# Shaping a minibinder against a bacterial tetratricopeptide repeat protein

The target, a bacterial tetratricopeptide repeat protein: MHDPEAHKLFIKGLTAFNQGKMLSALAHFEKADSIERSPLTTSYLALCIASQRGQIRKAISLCEEAIQADPETPAHYLNLGKVYLLGHNKEEAIRVFREGLKYEVNQMIIDELVKLETRKPPVIRFLARDNPLNKYLGILLKKLGLR

The starting minibinder, 91 residues long: SRRERIRRYAEELLREIEEIAAEDDSEAIKEIRKYGRENIEEFKRTGDKEPLIQFLRFLEQILISGVITSKEIREKVRELIRKIYEILASQ

The predicted pose of the binder on its target:
Amino acid sequence: MHDPEAHKLFIKGLTAFNQGKMLSALAHFEKADSIERSPLTTSYLALCIASQRGQIRKAISLCEEAIQADPETPAHYLNLGKVYLLGHNKEEAIRVFREGLKYEVNQMIIDELVKLETRKPPVIRFLARDNPLNKYLGILLKKLGLR
Amino acid sequence: SRRERIRRYAEELLREIEEIAAEDDSEAIKEIRKYGRENIEEFKRTGDKEPLIQFLRFLEQILISGVITSKEIREKVRELIRKIYEILASQ
């Protein structure tokens, strides 16, 4: 991404995305895309479209476009995997998350895989999704070297 | 004791952020500095872990996106992430 304004808008989109402000994130990513289309903007925009507009097929196509142009960036695989989860395709999500780990070990993809493959850590099985200890599972696995 | 540890942790994290910002003036680092100051100051003031978790998630999001291309800066961000993990695990 070379245009400074598109880059700034993309960073603001990521901040909004991290805060759960998905409509704001979508607006920033759309504006960044209108200035300079890039693989990063494309895959994050795809995830927002899937999440906010239910456009799963379009989102998959956009993520695949981003991967084709930029195959070594793990974010595209994280985003495509999340799109598959929104489309209720757990098997494809796991496959894509694992593909993303081939290029760079990253905690966000590991967290998604741990959640999907272990379902619940044995210690917190009865404290499911509302337990704050679930937020620290990635920390524990990293400290133990399980990645 | 606990309050003093929290202040020390927060001040250490803020110092690391300022060191990174002194070496890189990109939009990604400017946002890390701004968002980090907001969340770390809240952690410092209240002892609440949630602001620190939010900042940690933001750092991970920035790192995986690849917007930071400098290997040196990426490693400094990874080190900041490790420190936050250690703080969260100790609380």
């Amino acid at each position: 991404m070379h245009d400074p304004e598109a880059h700034k808008l993309f960073i603001k989109g990521l901040t909004a995305f991290n805060q759960g402000k998905m409509l704001s994130a979508l607006a920033h990513f759309e504006k960044a895309d209108s200035i300079e289309r890039s693989p990063l903007t494309t895959s994050y925009l795809a995830l927002c479209i899937a999440s906010q507009r239910g456009q799963i097929r379009k989102a998959i196509s956009l993520c695949e476009e981003a991967i084709q142009a930029d195959p070594e960036t793990p974010a595209h695989y994280l985003n495509l995997g999340k799109v598959y989860l929104l489309g209720h395709n757990k098997e494809e999500a796991i496959r894509v998350f694992r593909e993303g780990l081939k290029y760079e070990v990253n905690q966000m993809i590991i967290d998604e895989l741990v959640k999907l493959e272990t379902r619940k850590p044995p210690v917190i099985r009865f404290l499911a999704r509302d337990n704050p200890l679930n937020k620290y599972l990635g920390i524990l696995l990293k400290k133990l070297g399980l990645r | 004791s606990r309050r003093e540890r929290i202040r020390r942790y927060a001040e250490e994290l803020l110092r690391e952020i300022e060191e990174i910002a002194a070496e890189d003036d990109s939009e990604a680092i400017k946002e890390i500095r701004k968002y980090g100051r907001e969340n770390i100051e809240e952690f410092k003031r209240t002892g609440d872990k949630e602001p620190l978790i939010q900042f940690l998630r933001f750092l991970e999001q920035i790192l995986i996106s690849g917007v930071i291309t400098s290997k040196e800066i990426r490693e400094k961000v990874r080190e900041l992430i490790r420190k936050i993990y250690e703080i969260l695990a100790s609380q």

Binder helix 2 lies along target H7, I11, T15 and Q19. Helix 3 meets target N18 and a largely hydrophobic patch around L14, F17, Y44 and M108, and a loop then leads into helix 4. All structures and binding effects here are computed, and only experiments could confirm them.

## Helices 2 and 3

Problem 1. Binder Q61 rests against target L14, F17, Y44 and M108, hydrogen bonding to Y44. What does Q to W at position 61 do?

Solution. The predicted loss is large. Tryptophan reaches target N18 and L78 but gives up L14 and the bond to Y44. Its rigid double ring is probably too bulky here.

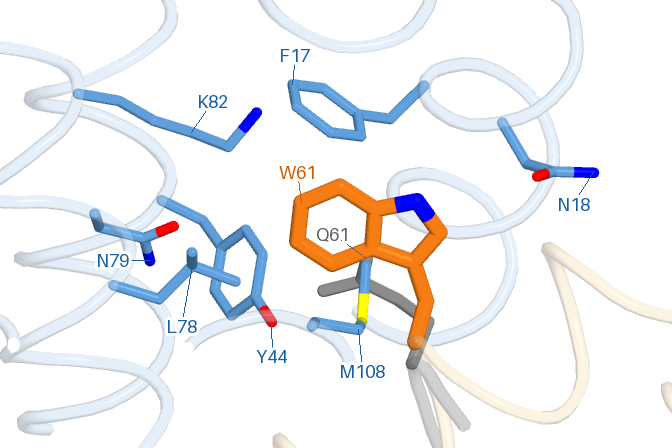
Q to W at position 61, old side chain gray and new orange, with target residues including F17, N18 and Y44 in blue. Here and below, any dashes link polar atoms that lie close in one sampled model; the text follows the consensus of the predictions, so the two can differ.

Problem 2. Binder A28 only grazes target I11. How does A to E at position 28 fare?

Solution. It is expected to help, and this becomes the best design so far. Glutamate hydrogen bonds to target H7, a likely source of the gain, since alanine's methyl group cannot. Elsewhere, binder R82 picks up target A128.

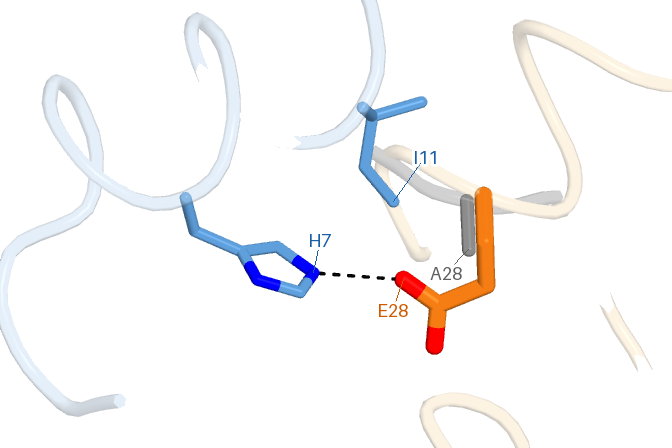
A to E at position 28, with target H7 and I11.

## Helix 4

Problem 3. Binder Y85 leans on target R125 and hydrogen bonds to it. What follows from Y to M at position 85?

Solution. The substitution is predicted to be neutral and is not kept. Methionine retains the contact without the hydrogen bond, suggesting that the bond adds little.

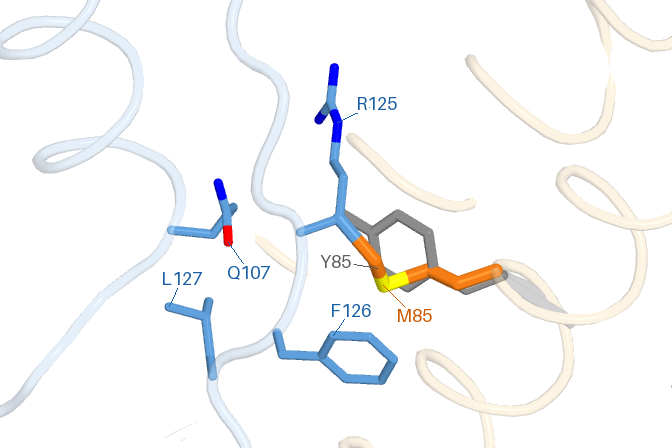
Y to M at position 85, near target R125 and L127.

Problem 4. Binder R82 touches target A128. What about reversing its charge, with R to D at position 82?

Solution. The prediction hardly moves, so arginine stays. Aspartate just brushes target K135, and binder Y85 stops packing against target R125. These contacts appear dispensable.

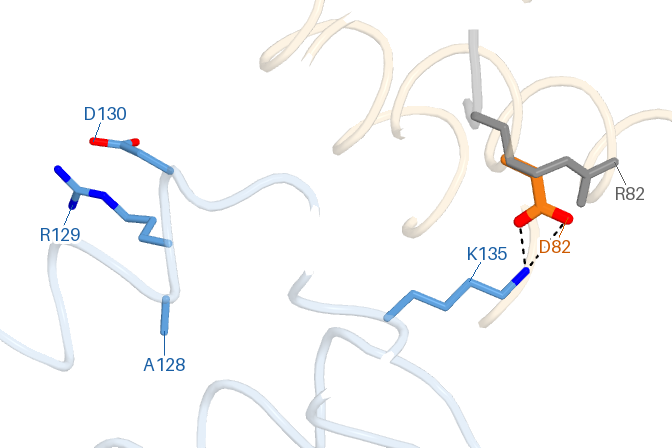
R to D at position 82, near target A128 and K135.

## Helix 3 and its neighbours

Problem 5. Binder S65 lightly touches target L14, L40, Y44, T73 and A75. How does S to M at position 65 compare?

Solution. The predicted effect is negative, and serine stays. Methionine settles against target F10, L14, L40 and Y44, but binder V67 loses target H7 and I11, and binder R74 loses its salt bridge to target E104. The longer side chain may push the adjoining loop away.

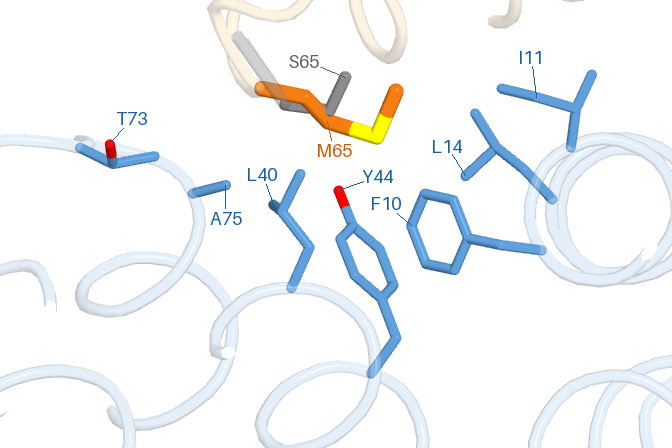
S to M at position 65, among target F10, L14, L40 and Y44.

Problem 6. Binder Y35 and F58 both engage target T15 and N18, binder R57 grazes N18, and binder R78 pairs with target E104. What comes of Y to A at position 35, R to M at 57, F to W at 58 and R to W at 78?

Solution. This is a far poorer predicted binder and is dropped. Binder W58 lies against target L14, T15 and N18, but position 35 loses its contacts and position 78 its salt bridge. Either loss could matter, though no substitution is isolated.

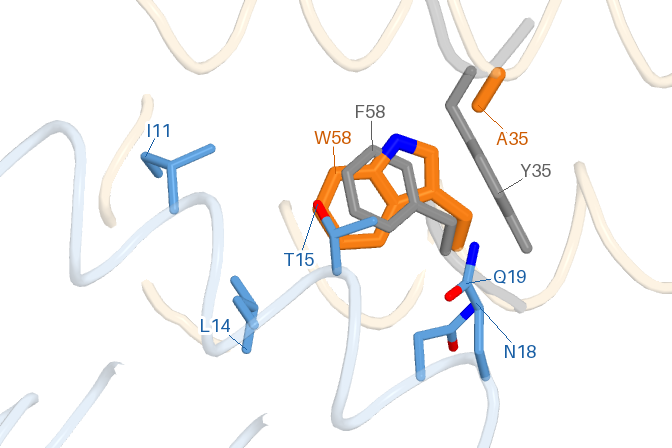
F to W at position 58 and Y to A at 35, with target T15, N18 and Q19.

Problem 7. In the best design so far, binder Q61 contacts target L14 and F17. What does Q to L at position 61 bring?

Solution. Predicted binding is about the same, so glutamine remains. Leucine adds target N18, Y44 and M108 and presumably fits more easily than tryptophan, yet extra contacts need not mean a gain.

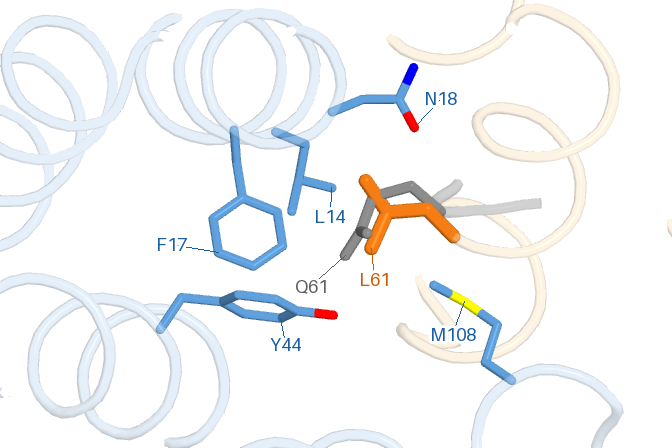
Q to L at position 61, among target L14, F17, Y44 and M108.

## The far end of helix 4

Problem 8. Binder E86 sits near target D130, another negative charge. What is the effect of E to S at position 86?

Solution. No real change is predicted, and glutamate stays. Serine removes the like-charge pairing, while binder R82 and Y85 lose their packing. The repulsion may be weak, or its relief offset.

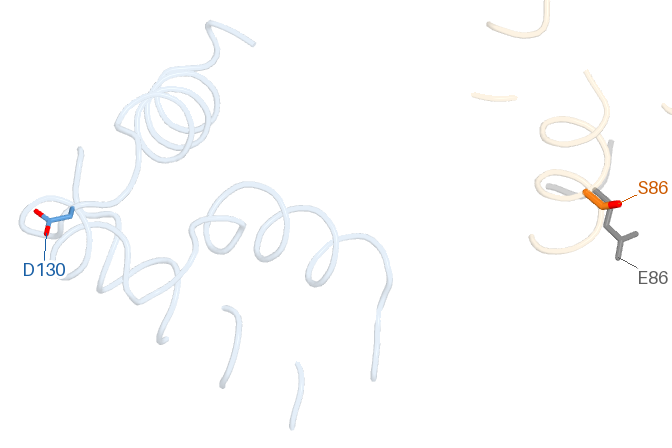
E to S at position 86, with target D130.

Problem 9. Binder Y85 still hydrogen bonds to target R125. What happens when Y to F at position 85 removes its hydroxyl?

Solution. The predicted effect is neutral, and tyrosine remains. Phenylalanine finds no lasting partner, again suggesting that target R125 contributes little.

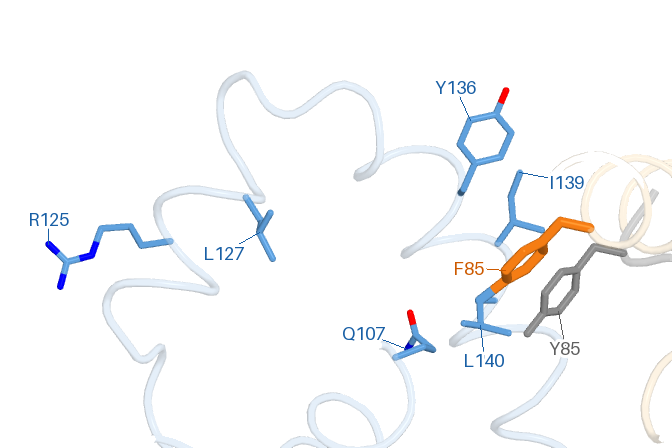
Y to F at position 85, near target R125 and Y136.

## Across the helices and the loop

Problem 10. Binder Y35 meets target T15, N18 and Q19, while binder E60, Q61 and Y85 touch target M108, the L14 and F17 pair, and R125, respectively. How do Y to S at position 35, E to L at 60, Q to N at 61 and Y to F at 85 fare together?

Solution. They are expected to hurt greatly and are discarded. The binder shifts: its S35 loses contact, its N61 trades hydrophobic packing for a bond to target N18, and its F85 reaches target L133, Y136 and L140. The shorter polar residues are plausible causes.

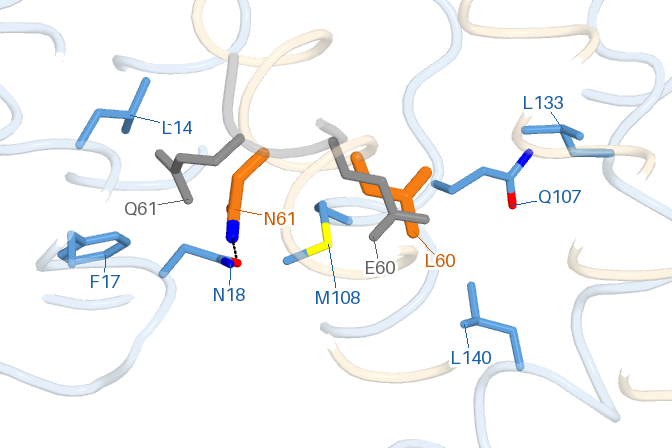
Q to N at position 61 and E to L at 60, with target F17, N18, Q107 and M108.

Problem 11. Binder Q54 bonds through its backbone to target N18, and binder Q61 touches target L14 and F17. Binder I64 covers target P74, A75, L78, N106 and M108, while binder G66 has no steady partner. What results from Q to E at position 54, Q to L at 61, I to A at 64 and G to R at 66?

Solution. The result is a predicted gain, and all four join the best design so far. Binder R66 bonds to the backbone of target E72, lies along T73 and P74, and takes over the E104 salt bridge from binder R74. Binder A64 keeps the backbone bond to target A75, and binder L61 meets target F17 and M108. The arginine is an appealing explanation, but its share cannot be separated.

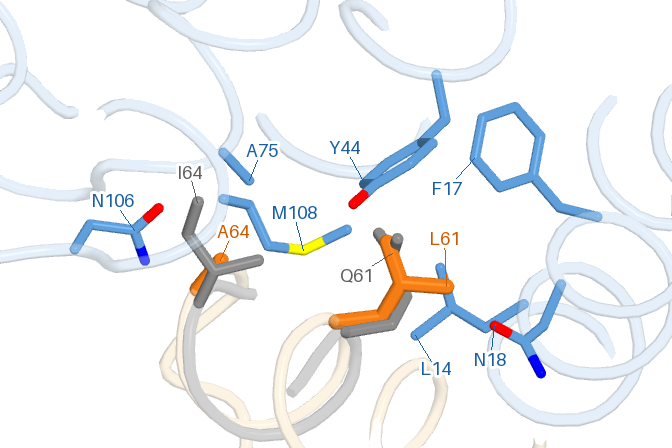
I to A at position 64 and Q to L at 61, with target F17, A75 and M108.

## The rim along helices 3 and 4

Problem 12. Binder R82 now lacks a steady contact. What does R to D at position 82 do in this setting?

Solution. Neither gain nor loss is predicted, so arginine stays. Aspartate merely skims target R147, probably too loosely for charge to count.

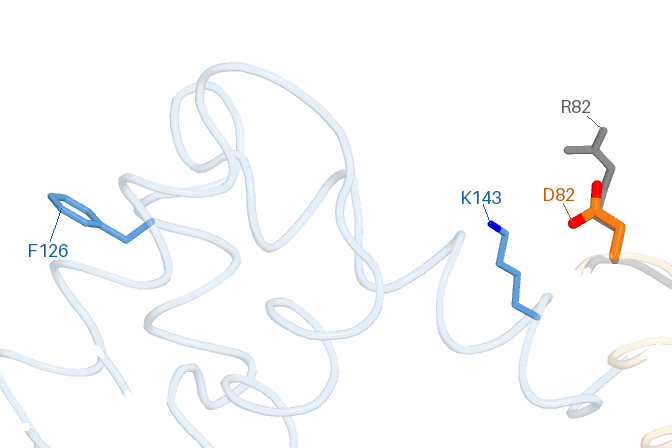
R to D at position 82, near target F126 and K143.

Problem 13. Binder R57 brushes target N18. How does R to K at position 57 compare?

Solution. It is predicted to be neutral and is set aside. Lysine preserves both the charge and the faint contact, which likely explains the tie.

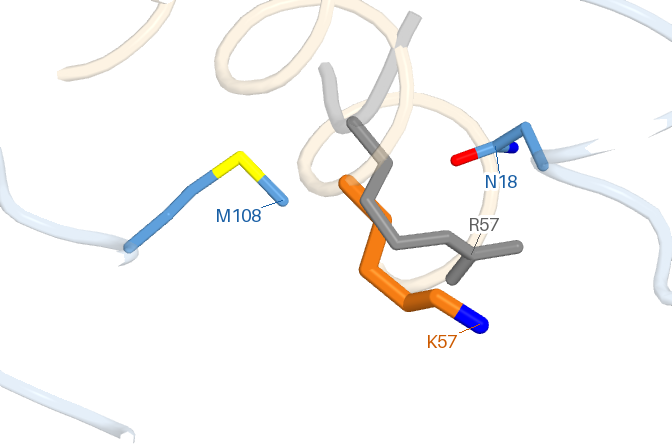
R to K at position 57, with target N18 and M108.

Problem 14. Binder L88 currently makes no lasting target contact. What about L to I at position 88?

Solution. The design is a comparable predicted binder, and leucine stays. Isoleucine also lacks a partner, so its different branching probably goes unfelt.

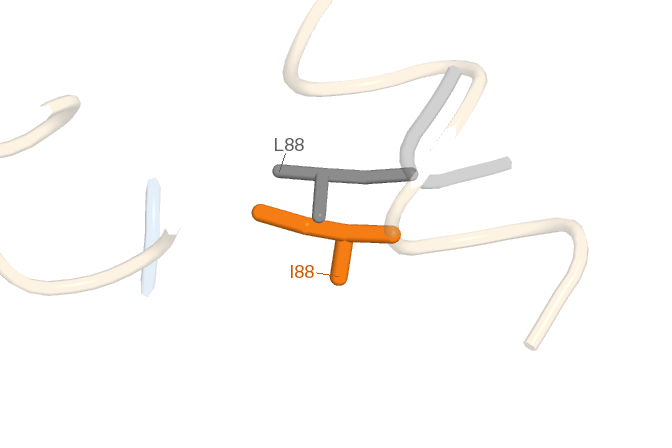
L to I at position 88, with no target residue close enough to draw.

## Around target N18 and the hydrophobic patch

Problem 15. Binder E28 bonds to target H7, binder Y35 and F58 engage target T15 and N18, and binder R82 is free. What follows from E to W at position 28, Y to N at 35, F to H at 58 and R to V at 82?

Solution. The set is predicted to be deleterious and is dropped. Binder H58 bonds to target T15 and binder V82 reaches target Y136, but position 28 loses its bond to target H7, position 35 nearly disengages, and position 58 leaves target L14. These losses seem to outweigh the additions.

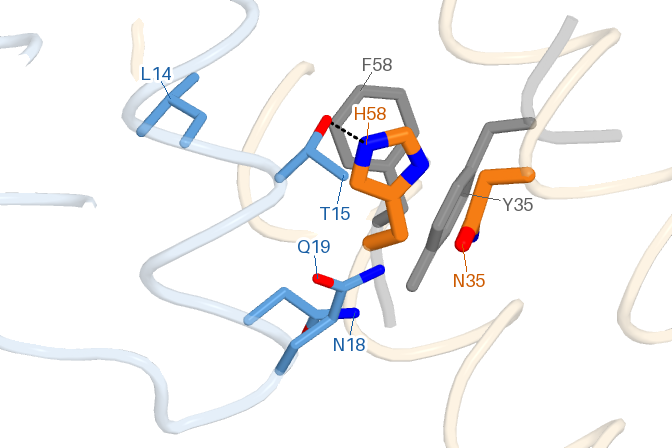
F to H at position 58 and Y to N at 35, with target L14, T15, N18 and Q19.

Problem 16. Binder Y35 and E54 bond to target N18, binder L61 touches target F17 and M108, and binder R66 links target E72 and E104. What comes of Y to I at position 35, E to Q at 54, L to D at 61 and R to G at 66?

Solution. The predicted effect is strongly negative, and none is kept. The binder moves, and its D61 bonds to target N18 while positions 35, 54 and 58 lose their bonds to it. The arginine's contacts and the backbone bond to target A75 vanish too. A charge beside the hydrophobic patch may contribute, as it is costly to strip of water.

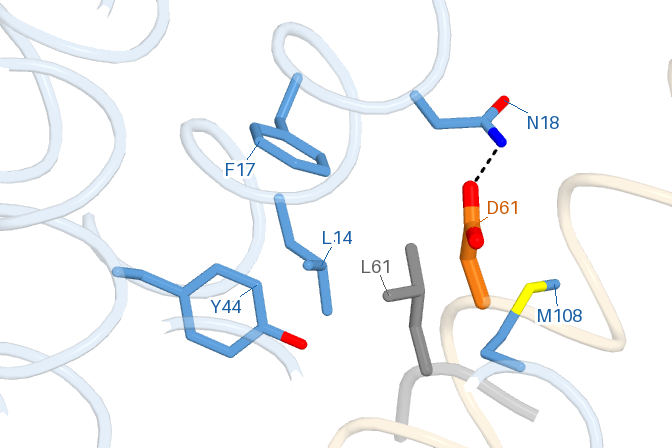
L to D at position 61, among target F17, N18, Y44 and M108.

Problem 17. Binder R57 still only grazes target N18. What does R to S at position 57 change?

Solution. Predicted binding holds level, so arginine remains. Serine gains a hydrogen bond to target N18, and the contacts do not explain why no benefit follows.

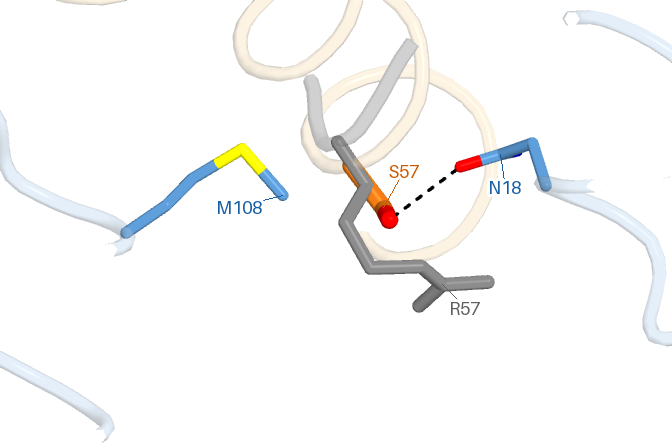
R to S at position 57, with target N18 and M108.

Problem 18. Binder F55 has no steady partner, and binder E60 rests on target Q107 and M108. Binder S65 skims the area around target L40, and binder Y85 brushes target Q107. How do F to L at position 55, E to S at 60, S to T at 65 and Y to F at 85 fare?

Solution. Together they are predicted to be neutral and are not adopted. Binder S60 keeps target M108, and binder T65 meets target L14, L40 and Y44. Unlike methionine, threonine may be small enough to leave the loop undisturbed, though opposing effects could also cancel.

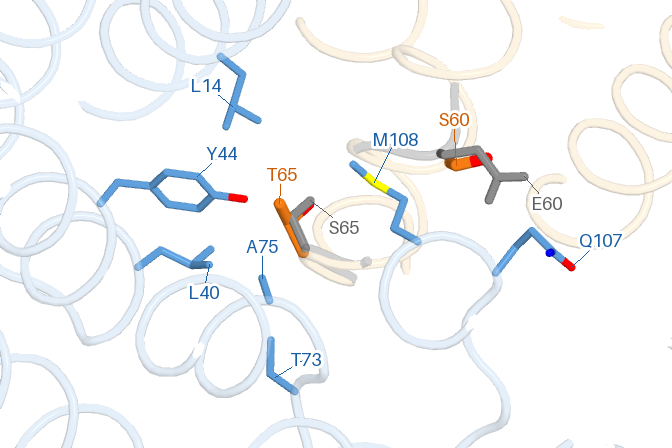
S to T at position 65 and E to S at 60, with target L14, L40, Y44 and M108.

## The whole interface

The best design overall comes from Problem 11 and carries E28, E54, L61, A64 and R66: SRRERIRRYAEELLREIEEIAAEDDSEEIKEIRKYGRENIEEFKRTGDKEPLIEFLRFLELILASRVITSKEIREKVRELIRKIYEILASQ

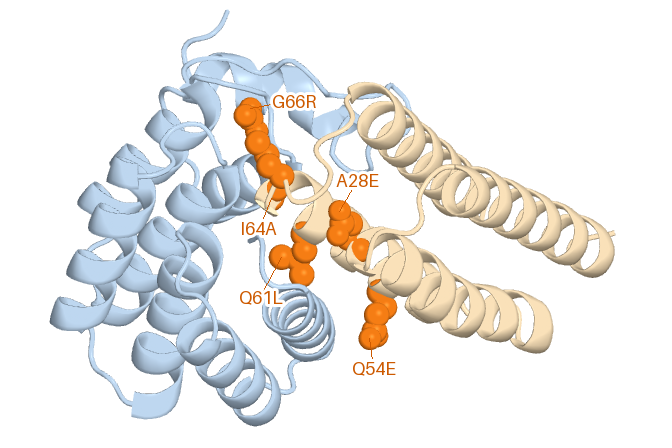
The final complex, target pale blue and binder pale orange, with side chains that differ from the start as orange spheres.

On helix 2, the predictions favor glutamate at position 28 to bond with target H7. They also favor keeping aromatic binder Y35 and F58 against target T15 and N18, although every replacement there comes with other substitutions. Position 61 suits a medium-sized, uncharged side chain such as leucine or glutamine, and position 65 a small one. Binder E54, L61, A64 and R66 are favored as a group, with the arginine linking target E72 and E104.

The predictions argue against tryptophan at position 61, methionine at 65, and combinations that replace Y35 or put a short polar residue at 61. Single substitutions at positions 57, 82, 85, 86 and 88 make little predicted difference.